Mutational analysis of a minibinder against a YggT family protein

The target was a YggT family protein from Bacillales.

Target sequence: MGSTILQFGQYIFDVYYWLILIAIFGSWFPQFQSSKVGVWVYKLVEPYLNLFRRFIPPLGAIDFSPIIALFAFRFLRGFALEGLRQSLNMIGA

Starting minibinder sequence: SEFAKKFAEQIAILVLIVKAIMDEGILPDGNFSNLEEIKKELKKLVKERAKDKGYSEDLIDDVIDNITDIDLFLIYLELQQ

Here is the predicted structure of the unmutated complex.
Amino acid sequence: MGSTILQFGQYIFDVYYWLILIAIFGSWFPQFQSSKVGVWVYKLVEPYLNLFRRFIPPLGAIDFSPIIALFAFRFLRGFALEGLRQSLNMIGA
Amino acid sequence: SEFAKKFAEQIAILVLIVKAIMDEGILPDGNFSNLEEIKKELKKLVKERAKDKGYSEDLIDDVIDNITDIDLFLIYLELQQ
């Protein structure tokens, strides 16, 4: 039971990481940005990206917040999955 | 909390990394074949820029060691706008 939950957690984080990547690359393609798929991708990803946009000042005319958020997601994933693993072990999994 | 403090420091270091790449032109031609040399230069530049900020040099090293060629490629693409 605990191993399956941990694997599902890993899968969810990996899917979200790909969504962030798709959003970043998709920003180069206006047709994607206005498509139904693109709108849903940004809708899912924007809450996370906006967190970084609020706290990261502009670096000139270029918004690097999505790239910083993508990079930071790897640290967040590692911490969250380790916390999940330890919580499952404490429950007696 | 200790996690929130460390995570905030990691994000601040990431901002310094992007700033260093922007200001110093580390990626002038998009050549990432020498990723380890790029990381070595970034470690030097970021530590100098963070000298008065009190960040652990080990943390700076850890963040920069986590950089991938995808990260650098995306930064390069944004700089070409």

All structures and binding effects described here were predicted by computation, and none was measured.

Step 1. Leu14Ile ranked far higher than the starting design and became the current lead. In the binder's first helix, Leu14 had rested against target Ile68, Phe71 and Ala72. Isoleucine kept these partners and also reached target Phe75. Nearby, binder Val15 took over contact with target Ile68 from Val18, and binder Met22 lost contact with target Phe64. The two side chains are equally large and similarly hydrophobic, so the gain probably came from shape, with the β-branched isomer fitting this nonpolar patch better.

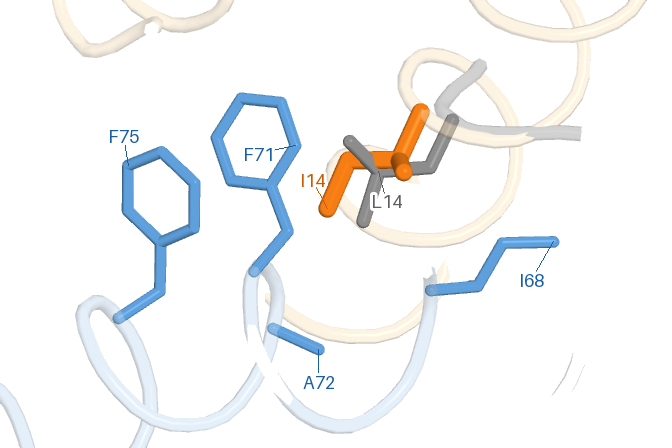
Leu14Ile beside target Ile68, Phe71, Ala72 and Phe75, with the old side chain in gray, the new one in orange and target residues in blue. These views use one predicted model apiece and draw its polar contacts as dashes; only those that persist from model to model count as bonds in the text.

Step 2. Val18Lys was predicted to be strongly deleterious, and the current lead was kept. Val18, one helical turn beyond position 14, had been seated against target Leu59 and Phe64. The lysine variant could not be placed reliably on the target, so its contacts are unknown. A long, charged side chain was probably a poor match for a hydrophobic site that had accommodated a compact valine.

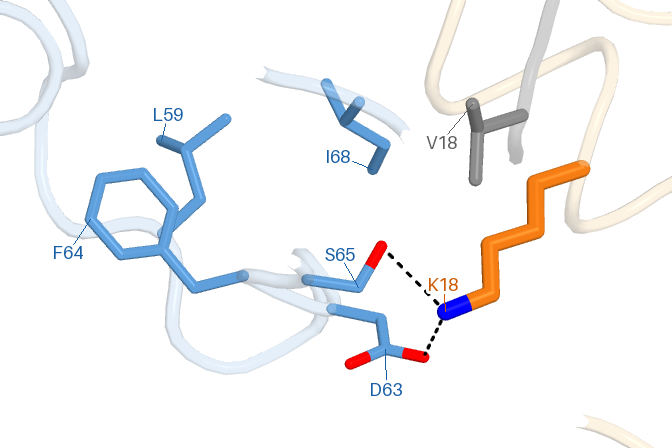
Val18Lys near target Leu59, Asp63, Phe64, Ser65 and Ile68.

Step 3. Ile14Glu and Ile67Tyr together ranked far lower than the current lead and were discarded. Glu14 still touched target Ile68 and Phe71, but it lost Phe75 and traded packing against Ala72 for a hydrogen bond to that residue's backbone. In a binder loop, Tyr67 contacted target Phe71 as isoleucine had. Other contacts shifted, with binder Lys6, Phe7 and Gln10 all leaving target Phe79. The cost of burying a carboxylate among nonpolar residues is a likely explanation, although the tyrosine may have contributed.

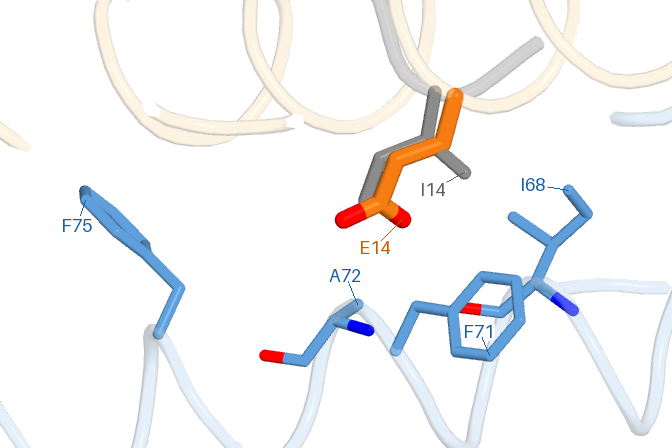
Ile14Glu among target Ile68, Phe71, Ala72 and Phe75.

Step 4. Gln10Ile was predicted to be neutral and was not adopted. Both side chains lay against target Phe75 and Phe79 from the binder's first helix. Isoleucine might seem the better partner for aromatic rings, but binder Phe7 and Ile14 lost contact with Phe75 in its presence. The mutation may have redistributed the packing around this ring without improving it.

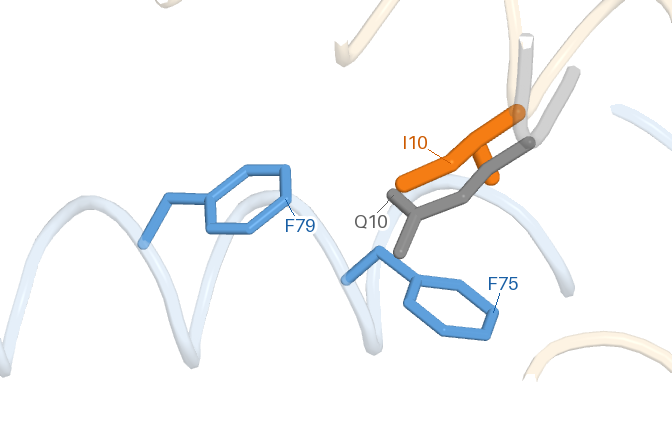
Gln10Ile next to target Phe75 and Phe79.

Step 5. With Glu2Pro and Glu78Ala, the design ranked higher, and both mutations entered the current lead. Binder position 2 had no consistent contact with the target as either residue. In the fourth helix, Glu78 had lain against target Phe64 and Ile67, whereas alanine touched only Phe64. Removing a charge from this hydrophobic surface could have outweighed the lost contact, and alanine also favors helices. Proline is often well accommodated at the start of a helix, however, and the benefit could not be assigned to either mutation alone.

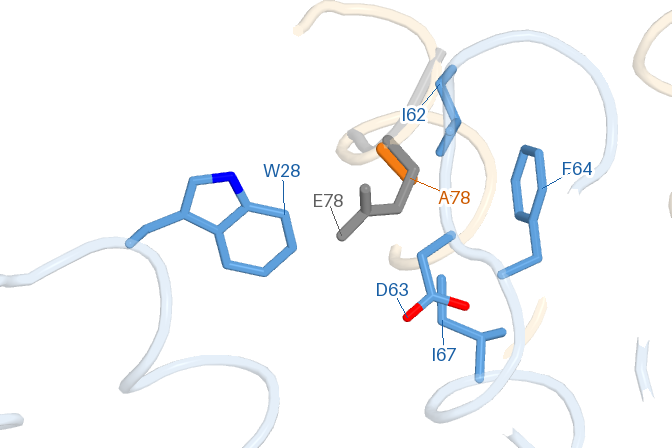
Glu78Ala near target Trp28, Ile62, Phe64 and Ile67.

Step 6. The pair Ile67Ala and Thr68Asn was predicted to be deleterious and was set aside. In the binder loop, Ala67 remained in contact with target Phe71. Thr68 had only grazed target Arg74, and Asn68 made similarly marginal contact with Arg74 and Tyr17. Binder Ile17 gained contact with target Phe71, but binder Asn66 lost both its packing on that ring and its side-chain hydrogen bond to Arg74. Either loop change might have disturbed Asn66, and the smaller alanine also offered Phe71 less nonpolar surface.

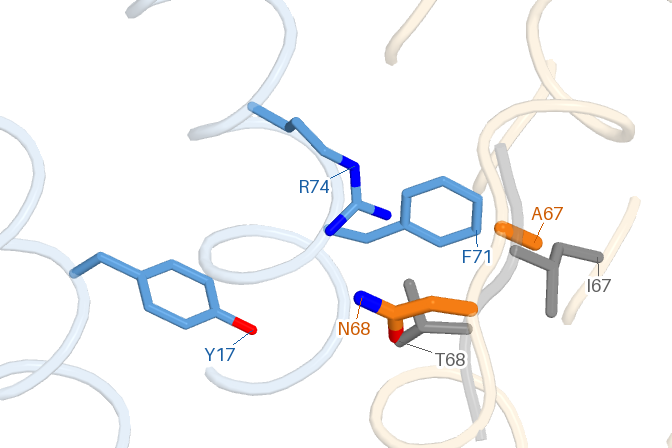
Ile67Ala and Thr68Asn with target Tyr17, Phe71 and Arg74.

Step 7. Combining Val18Pro with Ile67Ala gave a design that ranked far lower, leaving the current lead in place. The original binder residues had covered target Leu59 and Phe64 (Val18) and Phe71 (Ile67), but no dependable binding arrangement emerged for the variant. Proline lacks the amide hydrogen needed within a helix and may have distorted this part of the interface. Ile67Ala had not prevented placement on the target in step 6, which points toward the proline without isolating it.

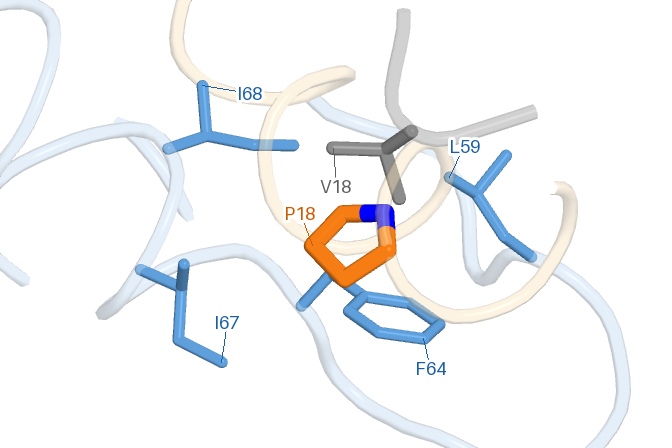
Val18Pro, with the variant overlaid on the earlier design's pose, near target Leu59, Phe64, Ile67 and Ile68.

Step 8. Leu77Lys left the ranking essentially unchanged and was not carried forward. From the binder's fourth helix, lysine contacted target Trp28 just as leucine had. Its methylene groups can lie along an indole ring while the amino group stays solvated, which may explain why a charge was tolerated here.

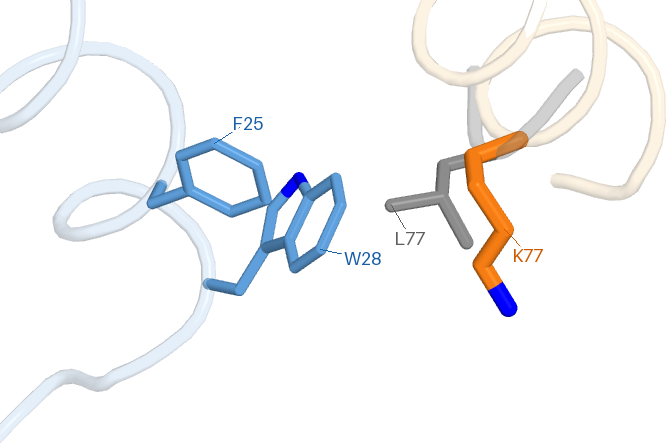
Leu77Lys beside target Phe25 and Trp28.

Step 9. Gln10Ile together with Ile11Val was predicted to be neutral, so the current lead stood. Binder Ile10 retained contact with target Phe75 and Phe79, and the shorter Val11 still reached target Phe52. As in step 4, binder Phe7 and Ile14 lost Phe75, but here Phe7 also gained Phe52. Since Gln10Ile alone had been neutral, position 11 appeared able to spare a methyl group, perhaps with help from Phe7.

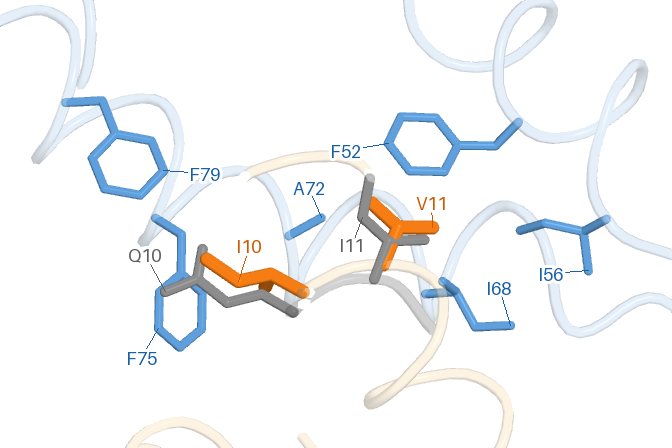
Ile11Val and Gln10Ile with target Phe52, Ile56, Phe75 and Phe79.

Step 10. A variant carrying Leu42Ile and Glu48Lys ranked about level with the current lead and was not retained. Both positions were in the binder's second helix, and neither engaged the target consistently before or after mutation. Their location outside the interface probably explains why even a charge reversal had little effect.

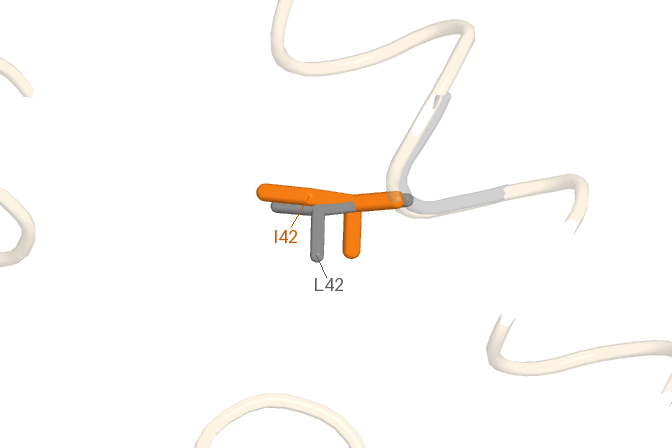
Leu42Ile, with no target residue close enough to be drawn.

Step 11. Ile14Leu and Leu77Met ranked lower in combination, and neither was kept. Binder Leu14 contacted the same target residues as isoleucine, namely Ile68, Phe71, Ala72 and Phe75, and Met77 stayed against target Trp28. Binder Val63 lost contact with target Phe71, but the contacts otherwise offered little explanation. Step 1 and the tolerance at position 77 in step 8 suggested that the return to leucine was responsible. If so, isoleucine's advantage lay in how it fitted the patch, since leucine could also reach Phe75.

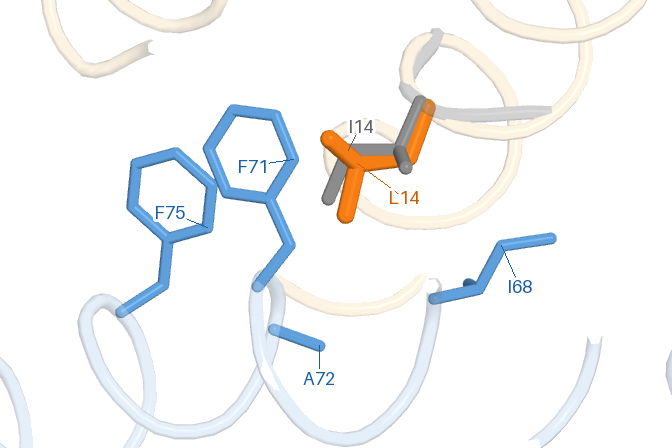
Ile14Leu against target Ile68, Phe71, Ala72 and Phe75.

Step 12. Asp71Met with Ala78Glu was predicted to be strongly deleterious and was rejected. In the binder's fourth helix, Asp71 had touched target Phe71 and formed a salt bridge with target Arg74. Methionine lay against both but could not pair with the charge. Glu78 again contacted target Phe64 and Ile67, while binder Ile75 gained target Ile67 and binder Asn66 lost target Phe71. Breaking the salt bridge and returning a carboxylate to a hydrophobic surface were both plausible costs, and their shares could not be separated.

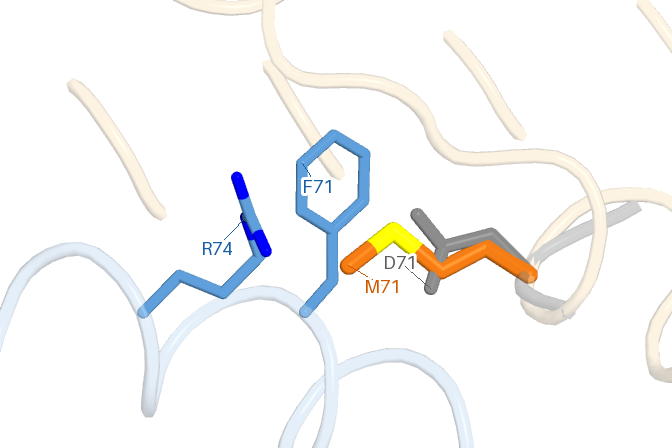
Asp71Met next to target Phe71 and Arg74.

Step 13. For Phe3Thr and Gln10Ile, the predicted effect was neutral, and the current lead was unchanged. Near the start of the binder's first helix, Thr3 preserved the contact that phenylalanine had made with target Phe79. Ile10 again lay against target Phe75 and Phe79, and binder Ile14 again lost Phe75. Given that Gln10Ile was neutral by itself, the aromatic ring at position 3 appeared dispensable.

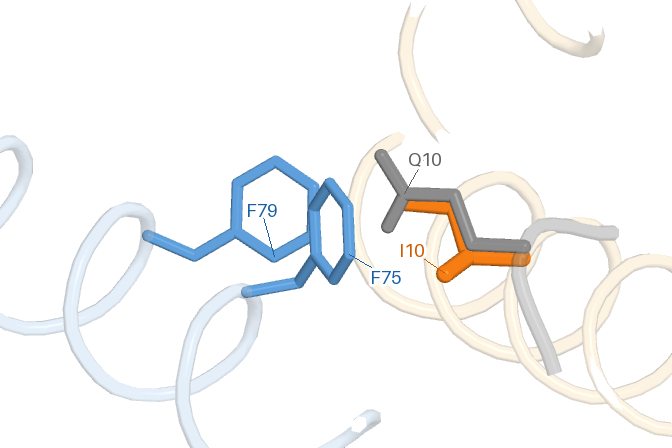
Gln10Ile alongside target Phe75 and Phe79.

Step 14. The double mutation Lys19Tyr and Val63Lys ranked far lower and was not taken up. Binder Lys19 had contacted target Leu59, while Val63, in the third helix, had rested on target Phe71 and Phe75. The variant's position on the target was too uncertain for contacts to be assigned. Lysine at position 63 would bring a charge against these aromatic rings, a plausible penalty, but an effect of the bulky tyrosine could not be excluded.

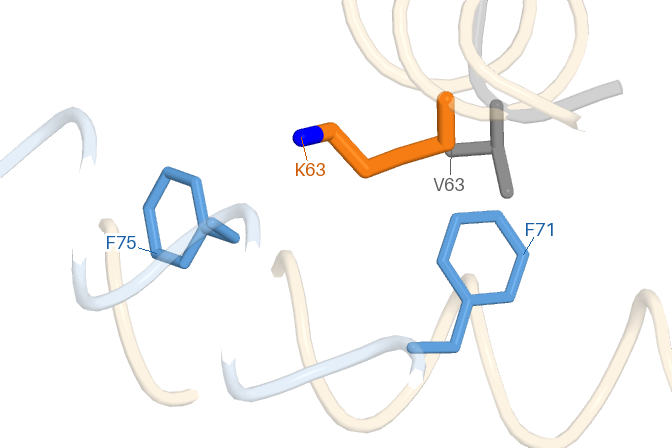
Val63Lys near target Phe71 and Phe75.

Step 15. Phe3Lys ranked on a par with the current lead and did not replace it. Like phenylalanine and threonine, lysine at binder position 3 contacted target Phe79. Tolerance of such different side chains suggested a partly exposed site at the rim of the interface.

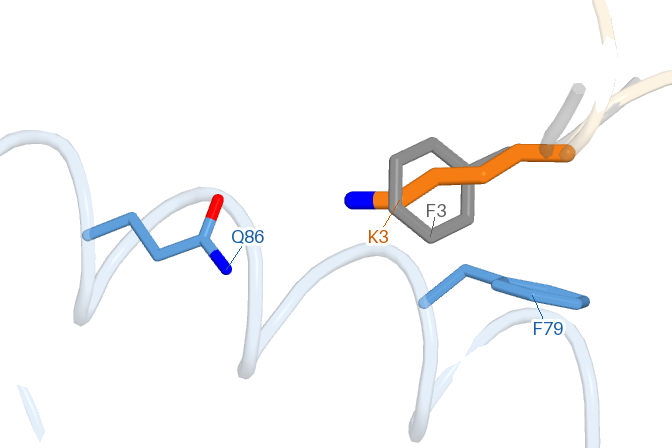
Phe3Lys with target Phe79 and Gln86.

Step 16. Asn66Trp and Gln81His were jointly predicted to be strongly deleterious, and both were dropped. At the end of the binder's third helix, Asn66 had contacted target Phe71 and Phe75 and hydrogen-bonded to target Arg74 through both backbone and side chain. Tryptophan kept the backbone bond and lay against Arg74 and Phe75, but lost the side-chain bond and Phe71. Binder Val63 also lost Phe71. At the binder's C terminus, His81 settled against target Trp28, which glutamine had only brushed, and binder Met22 regained target Phe64. Disruption around Arg74 and Phe71 was the likelier cause, as also suggested by step 6, although neither step isolated it.

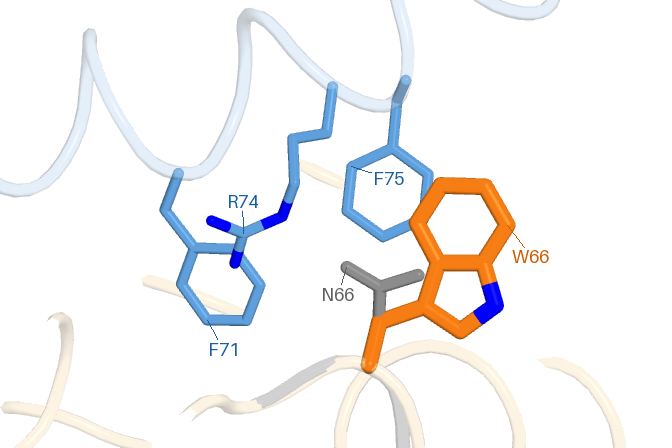
Asn66Trp beside target Phe71, Arg74 and Pha75's ring.

The best design overall was the lead from step 5, carrying Glu2Pro, Leu14Ile and Glu78Ala. It ranked far higher than the starting design, and its interface was predicted with confidence.

Final sequence: SPFAKKFAEQIAIIVLIVKAIMDEGILPDGNFSNLEEIKKELKKLVKERAKDKGYSEDLIDDVIDNITDIDLFLIYLALQQ

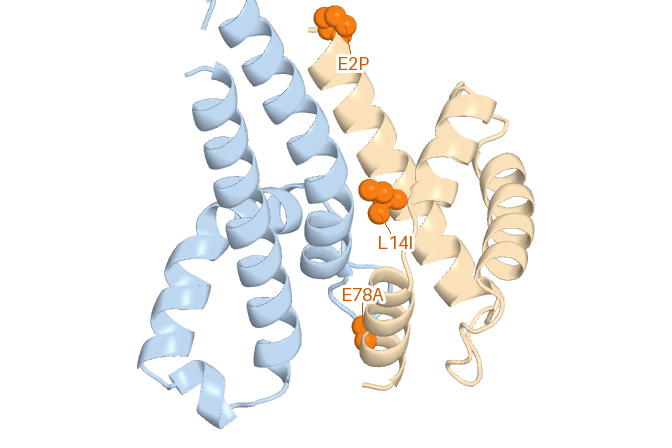
The whole final complex, with the target in pale blue, the binder in pale orange and the side chains that differ from the start as orange spheres.

The predictions favored a binder that covered the target's hydrophobic surface with well-fitted nonpolar side chains. Position 14 gave the clearest preference, for isoleucine over leucine against target Ile68, Phe71, Ala72 and Phe75. Compact hydrophobic residues also appeared suitable at position 18, facing target Leu59 and Phe64, and at positions 63 and 67, facing target Phe71. Alanine was favored over glutamate at position 78, beside target Phe64, though only in paired mutations. Binder Phe7, Val15, Met22, Phe73, Leu74 and Leu79 supplied further packing but were never varied.

The main polar partner was target Arg74, and the predictions favored designs that kept binder Asn66 for hydrogen bonding and Asp71 for a salt bridge. Binder positions 3, 10 and 77 tolerated both polar and nonpolar residues, and position 11 accepted valine. The predictions disfavored lysine at position 18 and, on the evidence of paired mutations, charges at positions 14 and 63, proline at 18, and loop changes or bulky replacements that loosened the contacts with target Phe71 and Arg74.